Scientist: Our target is a winged helix-turn-helix transcriptional regulator from Eubacteriales, paired with a 70-residue minibinder.

Target: MEEVMDQISGKWKMRILFMVGAHGTLRYGELRKLLDGVTHKMLSNQLKELAADGLVERIDYNEVPPRVEYRLTPNGEALMPIFDDIQRYIRDHACNDCCGGGAKHACCE

Starting binder: MSKAEKERRAERMAREAEERIKRRLERWLEERSEGASEGERERLRRIVRRLMKSMYPYLVELFMEVFERQ

Folding the sequences together gives this model.
């Protein structure tokens, strides 16, 4: 289904935005290493779409051998508080939610 | 925790987190739309709509990764 493929690509877009924002600027190979399981085709396509959306800036230094880097635009930077909230939610709820105080046991409710 | 239990917990946490994160996206849209042209506002709306569509599956996958590390 086209909607399923849109959701898969959207998940990679959010992972890319977070990694680029957290690191400031990244080369393609660095980003690929950070994104376990991403294929070259998927990563390349998602970066093109994020640039077209105006969330990521592709910086081509016009060198030989080629040097290309990625960073967030101002609109992309403004999304970072959302990712900060997700990380905070994970810290606050992943282990403590069920047990009320940090026992090793995985929480069940 | 079994795989099925991890999935149930990840889905529950994703549902609980999703509404909060969607409100943050709505705030982002409002803030980035201040003083923007109508064309820019429509572009921003399309971005938010796309991100909201993928928010739940993104969160489920993220929480599954957390639980698998434990």
């Amino acid at each position: 289904m086209e909607e399923v493929m849109d959701q898969i690509s959207g998940k990679w877009k959010m992972r890319i935005l977070f990694m680029v924002g957290a690191h400031g600027t990244l080369r393609y190979g660095e980003l690929r290493k950070l994104l376990d399981g991403v294929t070259h085709k998927m990563l390349s396509n998602q970066l093109k779409e994020l640039a077209a959306d105006g969330l990521v800036e592709r910086i081509d230094y016009n060198e030989v051998p080629p040097r290309v880097e990625y960073r967030l635009t101002p609109n992309g930077e403004a999304l970072m508080p959302i990712f900060d909230d997700i990380q905070r939610y994970i810290r606050d709820h992943a282990c403590n939610d069920c047990c009320g105080g940090g026992a090793k046991h995985a929480c069940c409710e | 925790m079994s795989k099925a239990e991890k999935e149930r917990r990840a889905e529950r946490m994703a549902r609980e987190a999703e509404e909060r994160i969607k409100r943050r996206l709505e705030r982002w849209l409002e803030e980035r739309s201040e003083g923007a042209s109508e064309g820019e506002r429509e572009r921003l709306r399309r971005i938010v709509r796309r991100l909201m569509k993928s928010m739940y599956p993104y969160l489920v996958e993220l929480f599954m990764e957390v639980f698998e590390r434990q």

Where is the site?

Colleague: It is mostly helical, with target M14, L79, I82, I86, Y89 and I90 forming a hydrophobic surface bordered by charges. Two binder helices cover it. All structures and binding effects here are computed and would need confirming by experiment. Each round modifies the parent sequence, the best design so far.

Scientist: Any binding benefit from E16S+K53V+Y58Q?

Colleague: None; it's a large predicted liability. S16 keeps the hydrogen bond to target Y89, and V53 rests against target D6 and Q7. But glutamine at 58, in helix 2, loses tyrosine's contact with target M14. The missing ring may matter, though its effect isn't isolated.

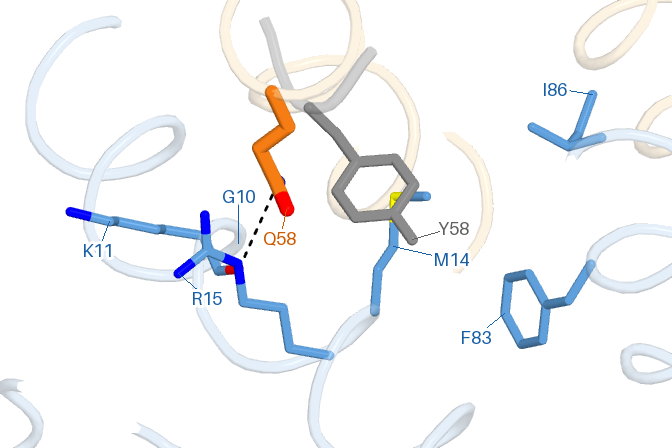
Y58Q near target K11 and M14, with the old side chain gray, the new one orange and target residues blue. Each close-up shows one of several predicted models, with close polar atoms joined by dashes; a bond that most other predictions lack is treated as absent in the text.

Scientist: Does I21L+L25Q+M55L hold onto the target as well as before?

Colleague: No, it's predicted to hold far less well. The original residues cover target I86, I82 and M14, respectively, while the variant can't be placed reliably. Polar glutamine plausibly suits this greasy patch poorly.

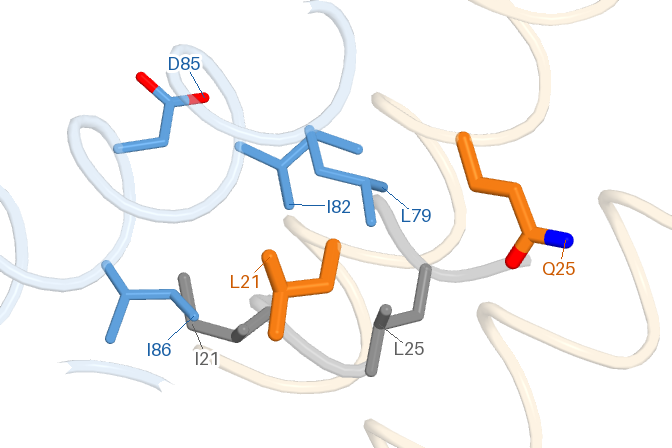
I21L and L25Q near target I82 and I86.

Scientist: Does L25N+P57D+E61W gain or lose affinity?

Colleague: It loses predicted affinity. N25 only grazes target I82, and D57 contacts target G10 and K11 instead of Q7. W61 lies against target K11 and R15, but the binder's salt bridges to both disappear, which may contribute.

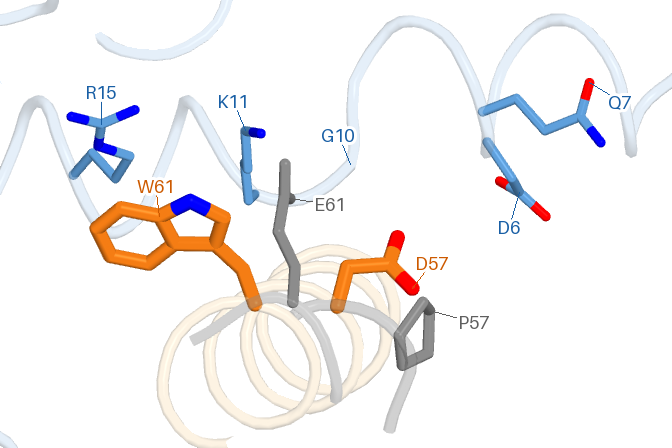
P57D and E61W near target Q7, K11 and R15.

Scientist: Does Y58W weaken or strengthen the association?

Colleague: It weakens the modelled association. Tryptophan keeps target M14 and reaches F83 and I86, but leaves K11. Tyrosine's smaller ring and hydroxyl apparently fit better.

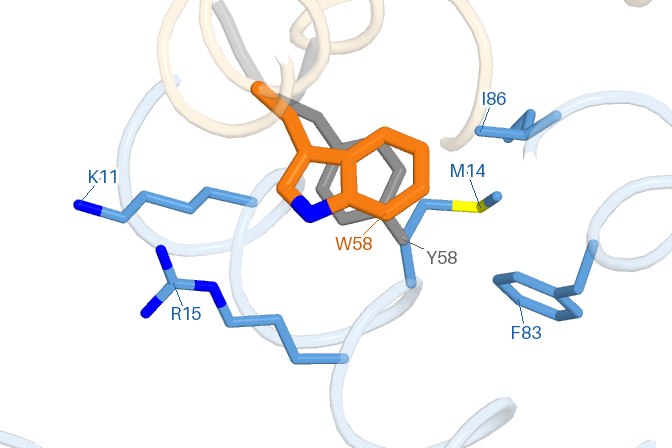
Y58W among target K11, M14, F83 and I86.

Scientist: Is binding preserved with R32N+I47N+S54G?

Colleague: No, predicted binding drops sharply. The shorter N32 loses the hydrogen bond to target N75, while N47 still meets target D53. G54 only skims target Q7 and G10, and glycine may also loosen helix 2.

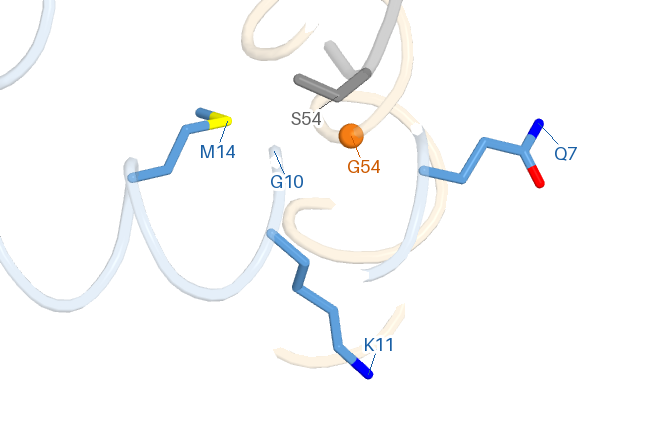
S54G near target Q7, G10 and M14.

Scientist: Will E16R+R32Q+Y58L let the binder engage more strongly?

Colleague: No, far less strongly, by prediction. It replaces the hydrogen-bond partners of target Y89 and N75, plus the ring against target K11 and M14. No dependable arrangement emerges, so the cause stays unclear.

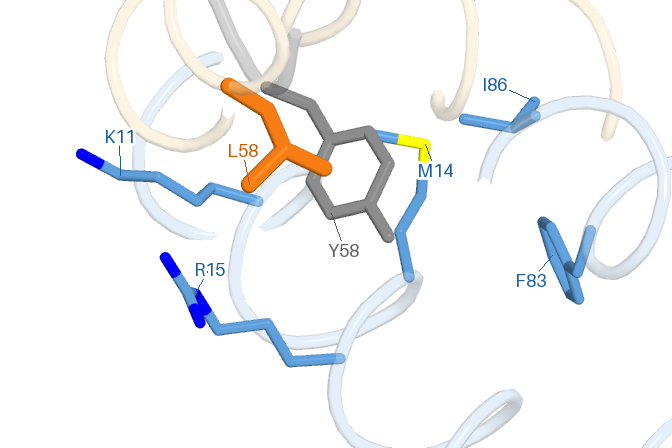
Y58L near target K11 and M14.

Scientist: Any binding benefit from S54A?

Colleague: Yes, a predicted benefit, and it enters the parent sequence. Alanine sits against target Q7 and G10 as serine does, and binder I47 picks up target L55. A small, helix-favoring methyl group probably suits this close approach better than a hydroxyl.

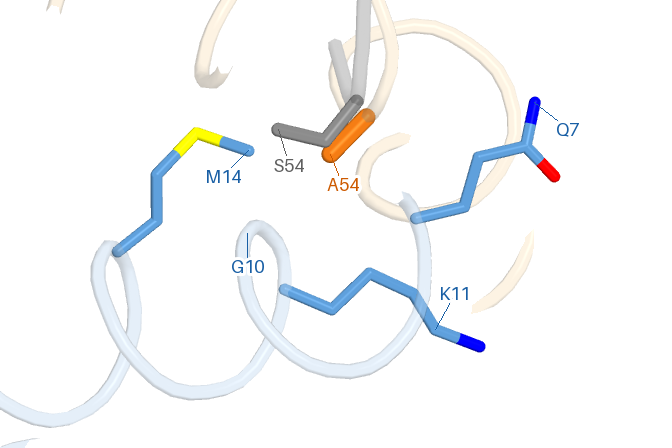
S54A beside target Q7 and G10.

Scientist: Does M13L hold on as well as that new parent sequence?

Colleague: Yes, and even better in the prediction, so it's kept. This helix 1 residue retains target H93 but leaves Y89, and binder E16 also loses its hydrogen bond there. The contacts don't explain the gain.

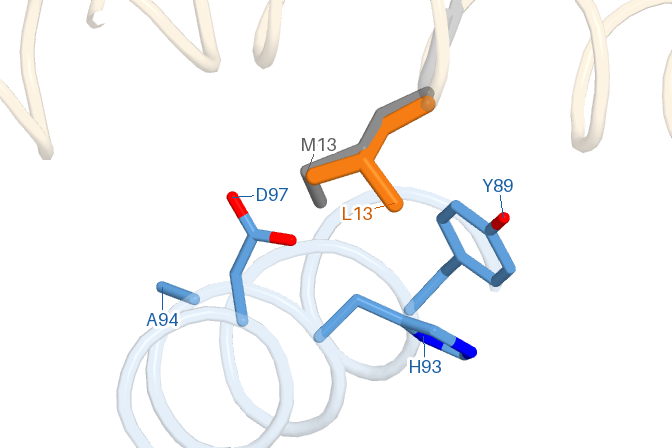
M13L near target Y89 and H93.

Scientist: Does R9E+R24H+L62N gain or lose affinity?

Colleague: Computed affinity falls. Position 9 has little contact either way. H24 trades the salt bridge to target D85 for a hydrogen bond, and N62 puts a polar amide against target I90. Either could be costly.

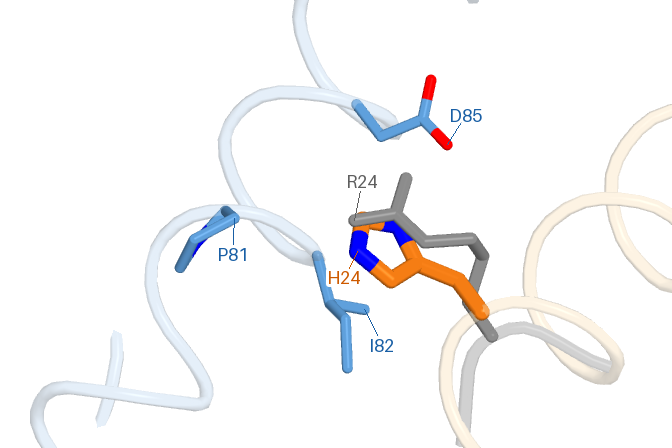
R24H near target P81, I82 and D85.

Scientist: Does R9K+R32Q+F67L weaken or strengthen the association?

Colleague: It's predicted to weaken it greatly. K9 remains peripheral, and L67 still meets target A94. Q32 keeps a hydrogen bond to target N75 but loses arginine's packing against N75 and A78, a modest difference that may not explain the whole drop.

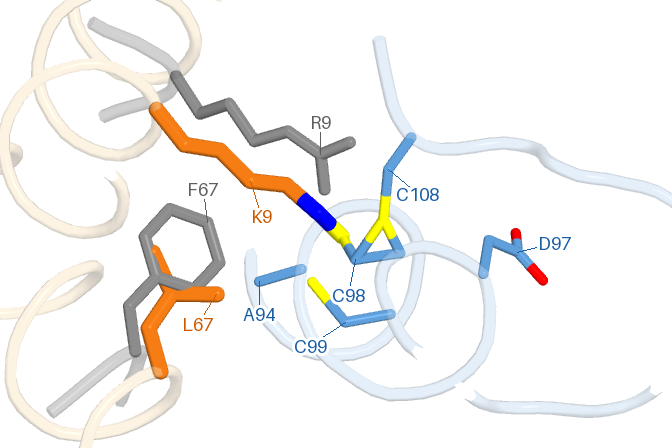
R9K and F67L near target A94 and D97.

Scientist: Is binding preserved with E11R+M55F+P57A?

Colleague: Preserved and improved, as modelled, so all three carry forward. F55 extends from target M14 to the hydrophobic I82, F83 and I86. A57 keeps the contact with target Q7, which R11 just brushes. Removing proline may steady helix 2, but no single change can take the credit.

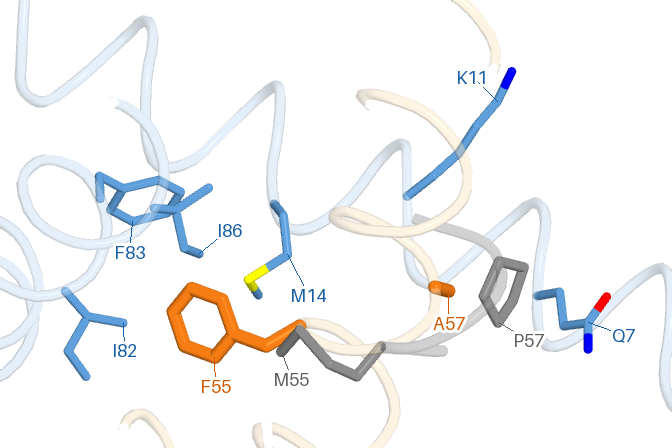
M55F and P57A near target Q7, M14, I82, F83 and I86.

Scientist: Will L13Q+R24F+L51I make the binder engage more strongly?

Colleague: No, expected binding is much weaker. Q13 loses a backbone hydrogen bond to target Y89, and I51 loses target L79. F24 reaches target L79 and P81 but gives up the salt bridge to D85, suggesting again that charge helps here.

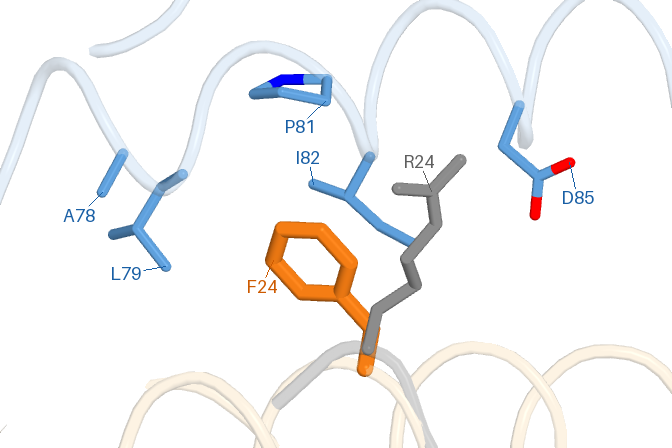
R24F near target L79, P81, I82 and D85.

Scientist: Any binding benefit from E65D?

Colleague: No predicted benefit, no harm, and the parent sequence stays. Glutamate only brushes target R15 at this stage, and the shorter aspartate has no lasting contact, so there seems little to lose.

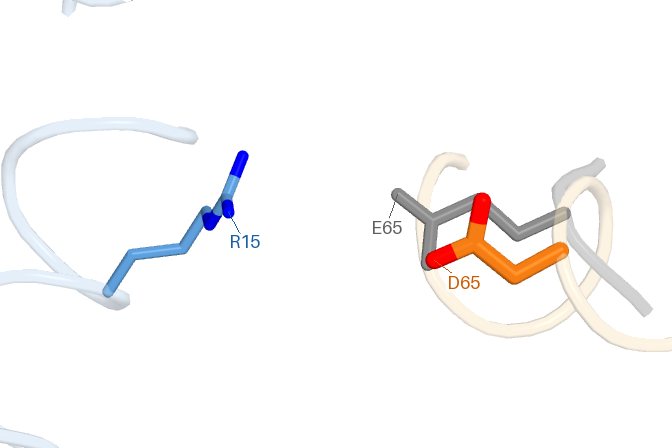
E65D near target R15.

Scientist: Does L59W hold on as well as before?

Colleague: No, its modelled hold is far weaker. Tryptophan still meets target I86 and I90, but binder F55 loses target I82 and binder Y58 loses target F83. Its bulk probably disturbs the neighboring packing.

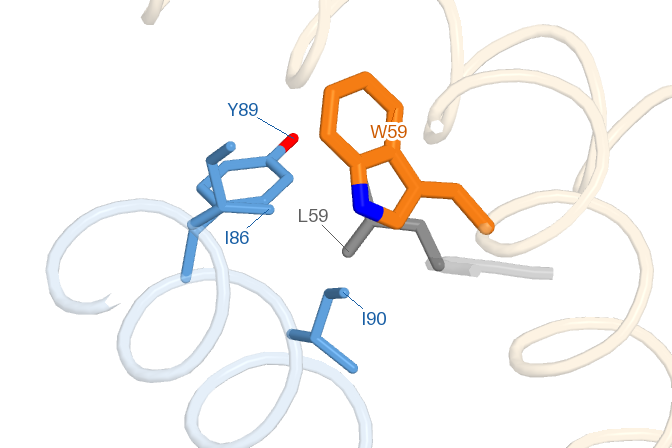
L59W near target I86, Y89 and I90.

Scientist: Does F55V gain or lose affinity?

Colleague: Neither; predicted affinity is about level, and F55 stays. Valine leaves target I82, F83 and I86 and scarcely reaches M14. Gains elsewhere, including a salt bridge from binder R20 to target D85, may compensate. The ring looks dispensable despite its contacts.

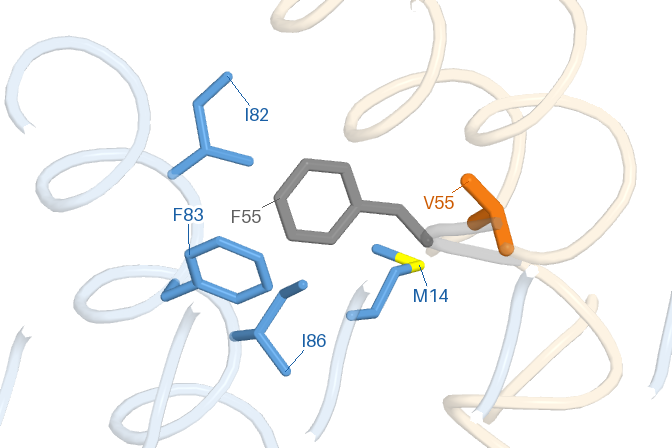
F55V near target M14, I82, F83 and I86.

Scientist: Does L25K+F55L+F63H weaken or strengthen the association?

Colleague: It weakens the computed association severely. K25 and L55 both lose packing against target I82, while H63 keeps target I90 but leaves Y89, H93 and A94. Since position 55 tolerates valine, the polar replacements are likelier causes.

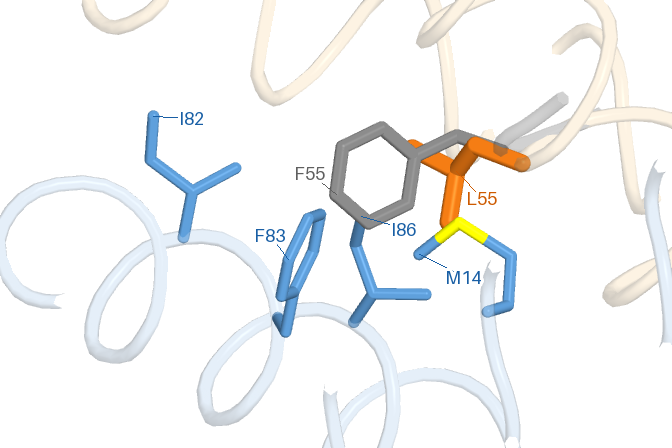
F55L near target M14, I82, F83 and I86.

Scientist: Is binding preserved with R12M+E16I+A57N?

Colleague: Yes, essentially preserved in the prediction, and the parent sequence is unchanged. As before, position 12 has no stable contact, 16 grazes target Y89 and 57 meets target Q7. These look like tolerant edge positions.

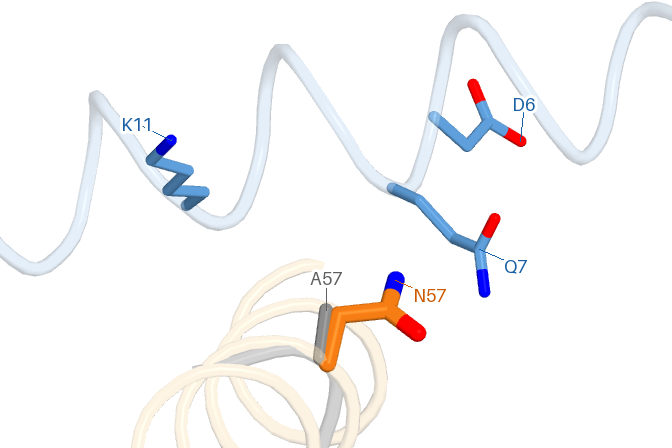
A57N near target D6, Q7 and K11.

Scientist: Will R12H+R32N+A54Y let it engage more strongly?

Colleague: No, far less strongly, as modelled. H12 stays off the interface, and N32 loses the hydrogen bond to target N75. Y54 adds target K13 to its contacts with G10 and M14, but may crowd a space that suits alanine.

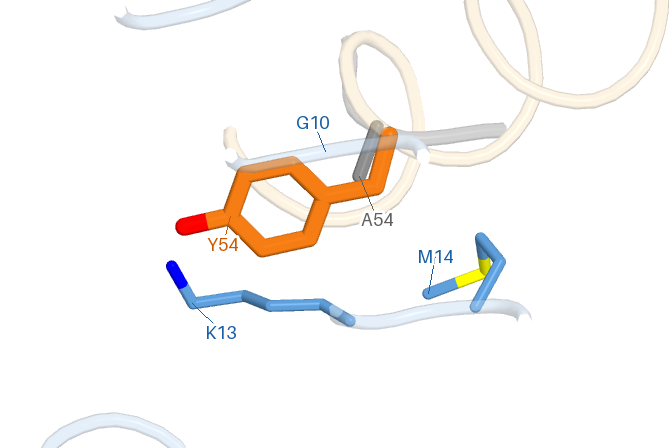
A54Y near target G10, K13 and M14.

Scientist: Any binding benefit from R20I+L59I+E61S?

Colleague: Yes, a predicted benefit, and all three are kept. I20 lies against target D85 and Y89, whereas the parent sequence's arginine has no consistent partner. I59 keeps target I86 but loses I90, and S61 touches target K11 without the salt bridge. The new packing at 20 may outweigh those losses, though it isn't isolated.

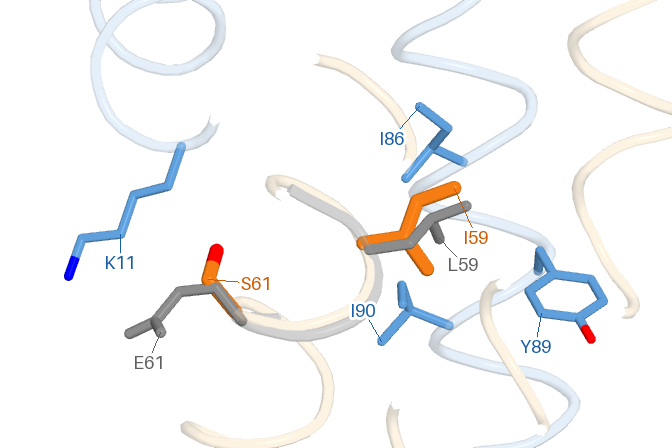
L59I and E61S near target K11, I86 and I90.

Scientist: Which design is best overall?

Colleague: That one, combining E11R+M13L+R20I+S54A+M55F+P57A+L59I+E61S. It is predicted to bind far better than the start, with a confidently modelled interface.

Final binder: MSKAEKERRARRLAREAEEIIKRRLERWLEERSEGASEGERERLRRIVRRLMKAFYAYIVSLFMEVFERQ

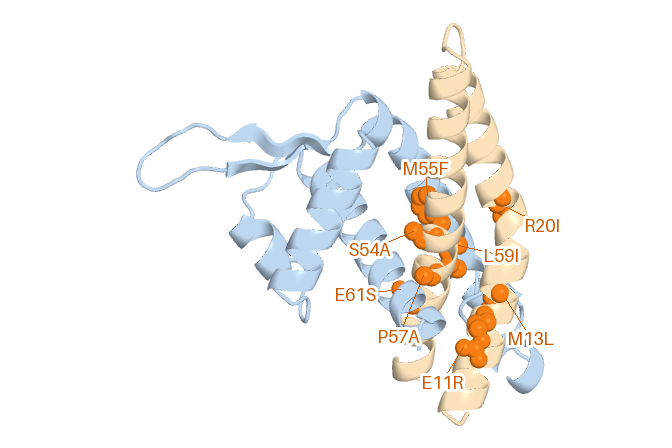
The final complex, with the target pale blue, the binder pale orange and side chains differing from the start as orange spheres.

Scientist: What does this target want from a binder?

Colleague: The predictions favor a closely fitted hydrophobic center. Binder I21, L25, W28 and L51 cover target L79, I82 and I86, while binder I20, L62 and F63 cover target Y89 and I90. Around them, binder R24 and R50 pair with target D85 and D53, and binder R32 hydrogen-bonds to target N75.

Single changes give the clearest preferences: alanine over serine at 54, leucine over methionine at 13, tyrosine over tryptophan at 58, and a medium aliphatic side chain over tryptophan at 59. Position 55 accepts phenylalanine or valine. Less certainly, because the changes come in groups, the predictions disfavor polar residues at 25, 62 and 63, glycine or bulk at 54, and replacing arginine at 24 or 32.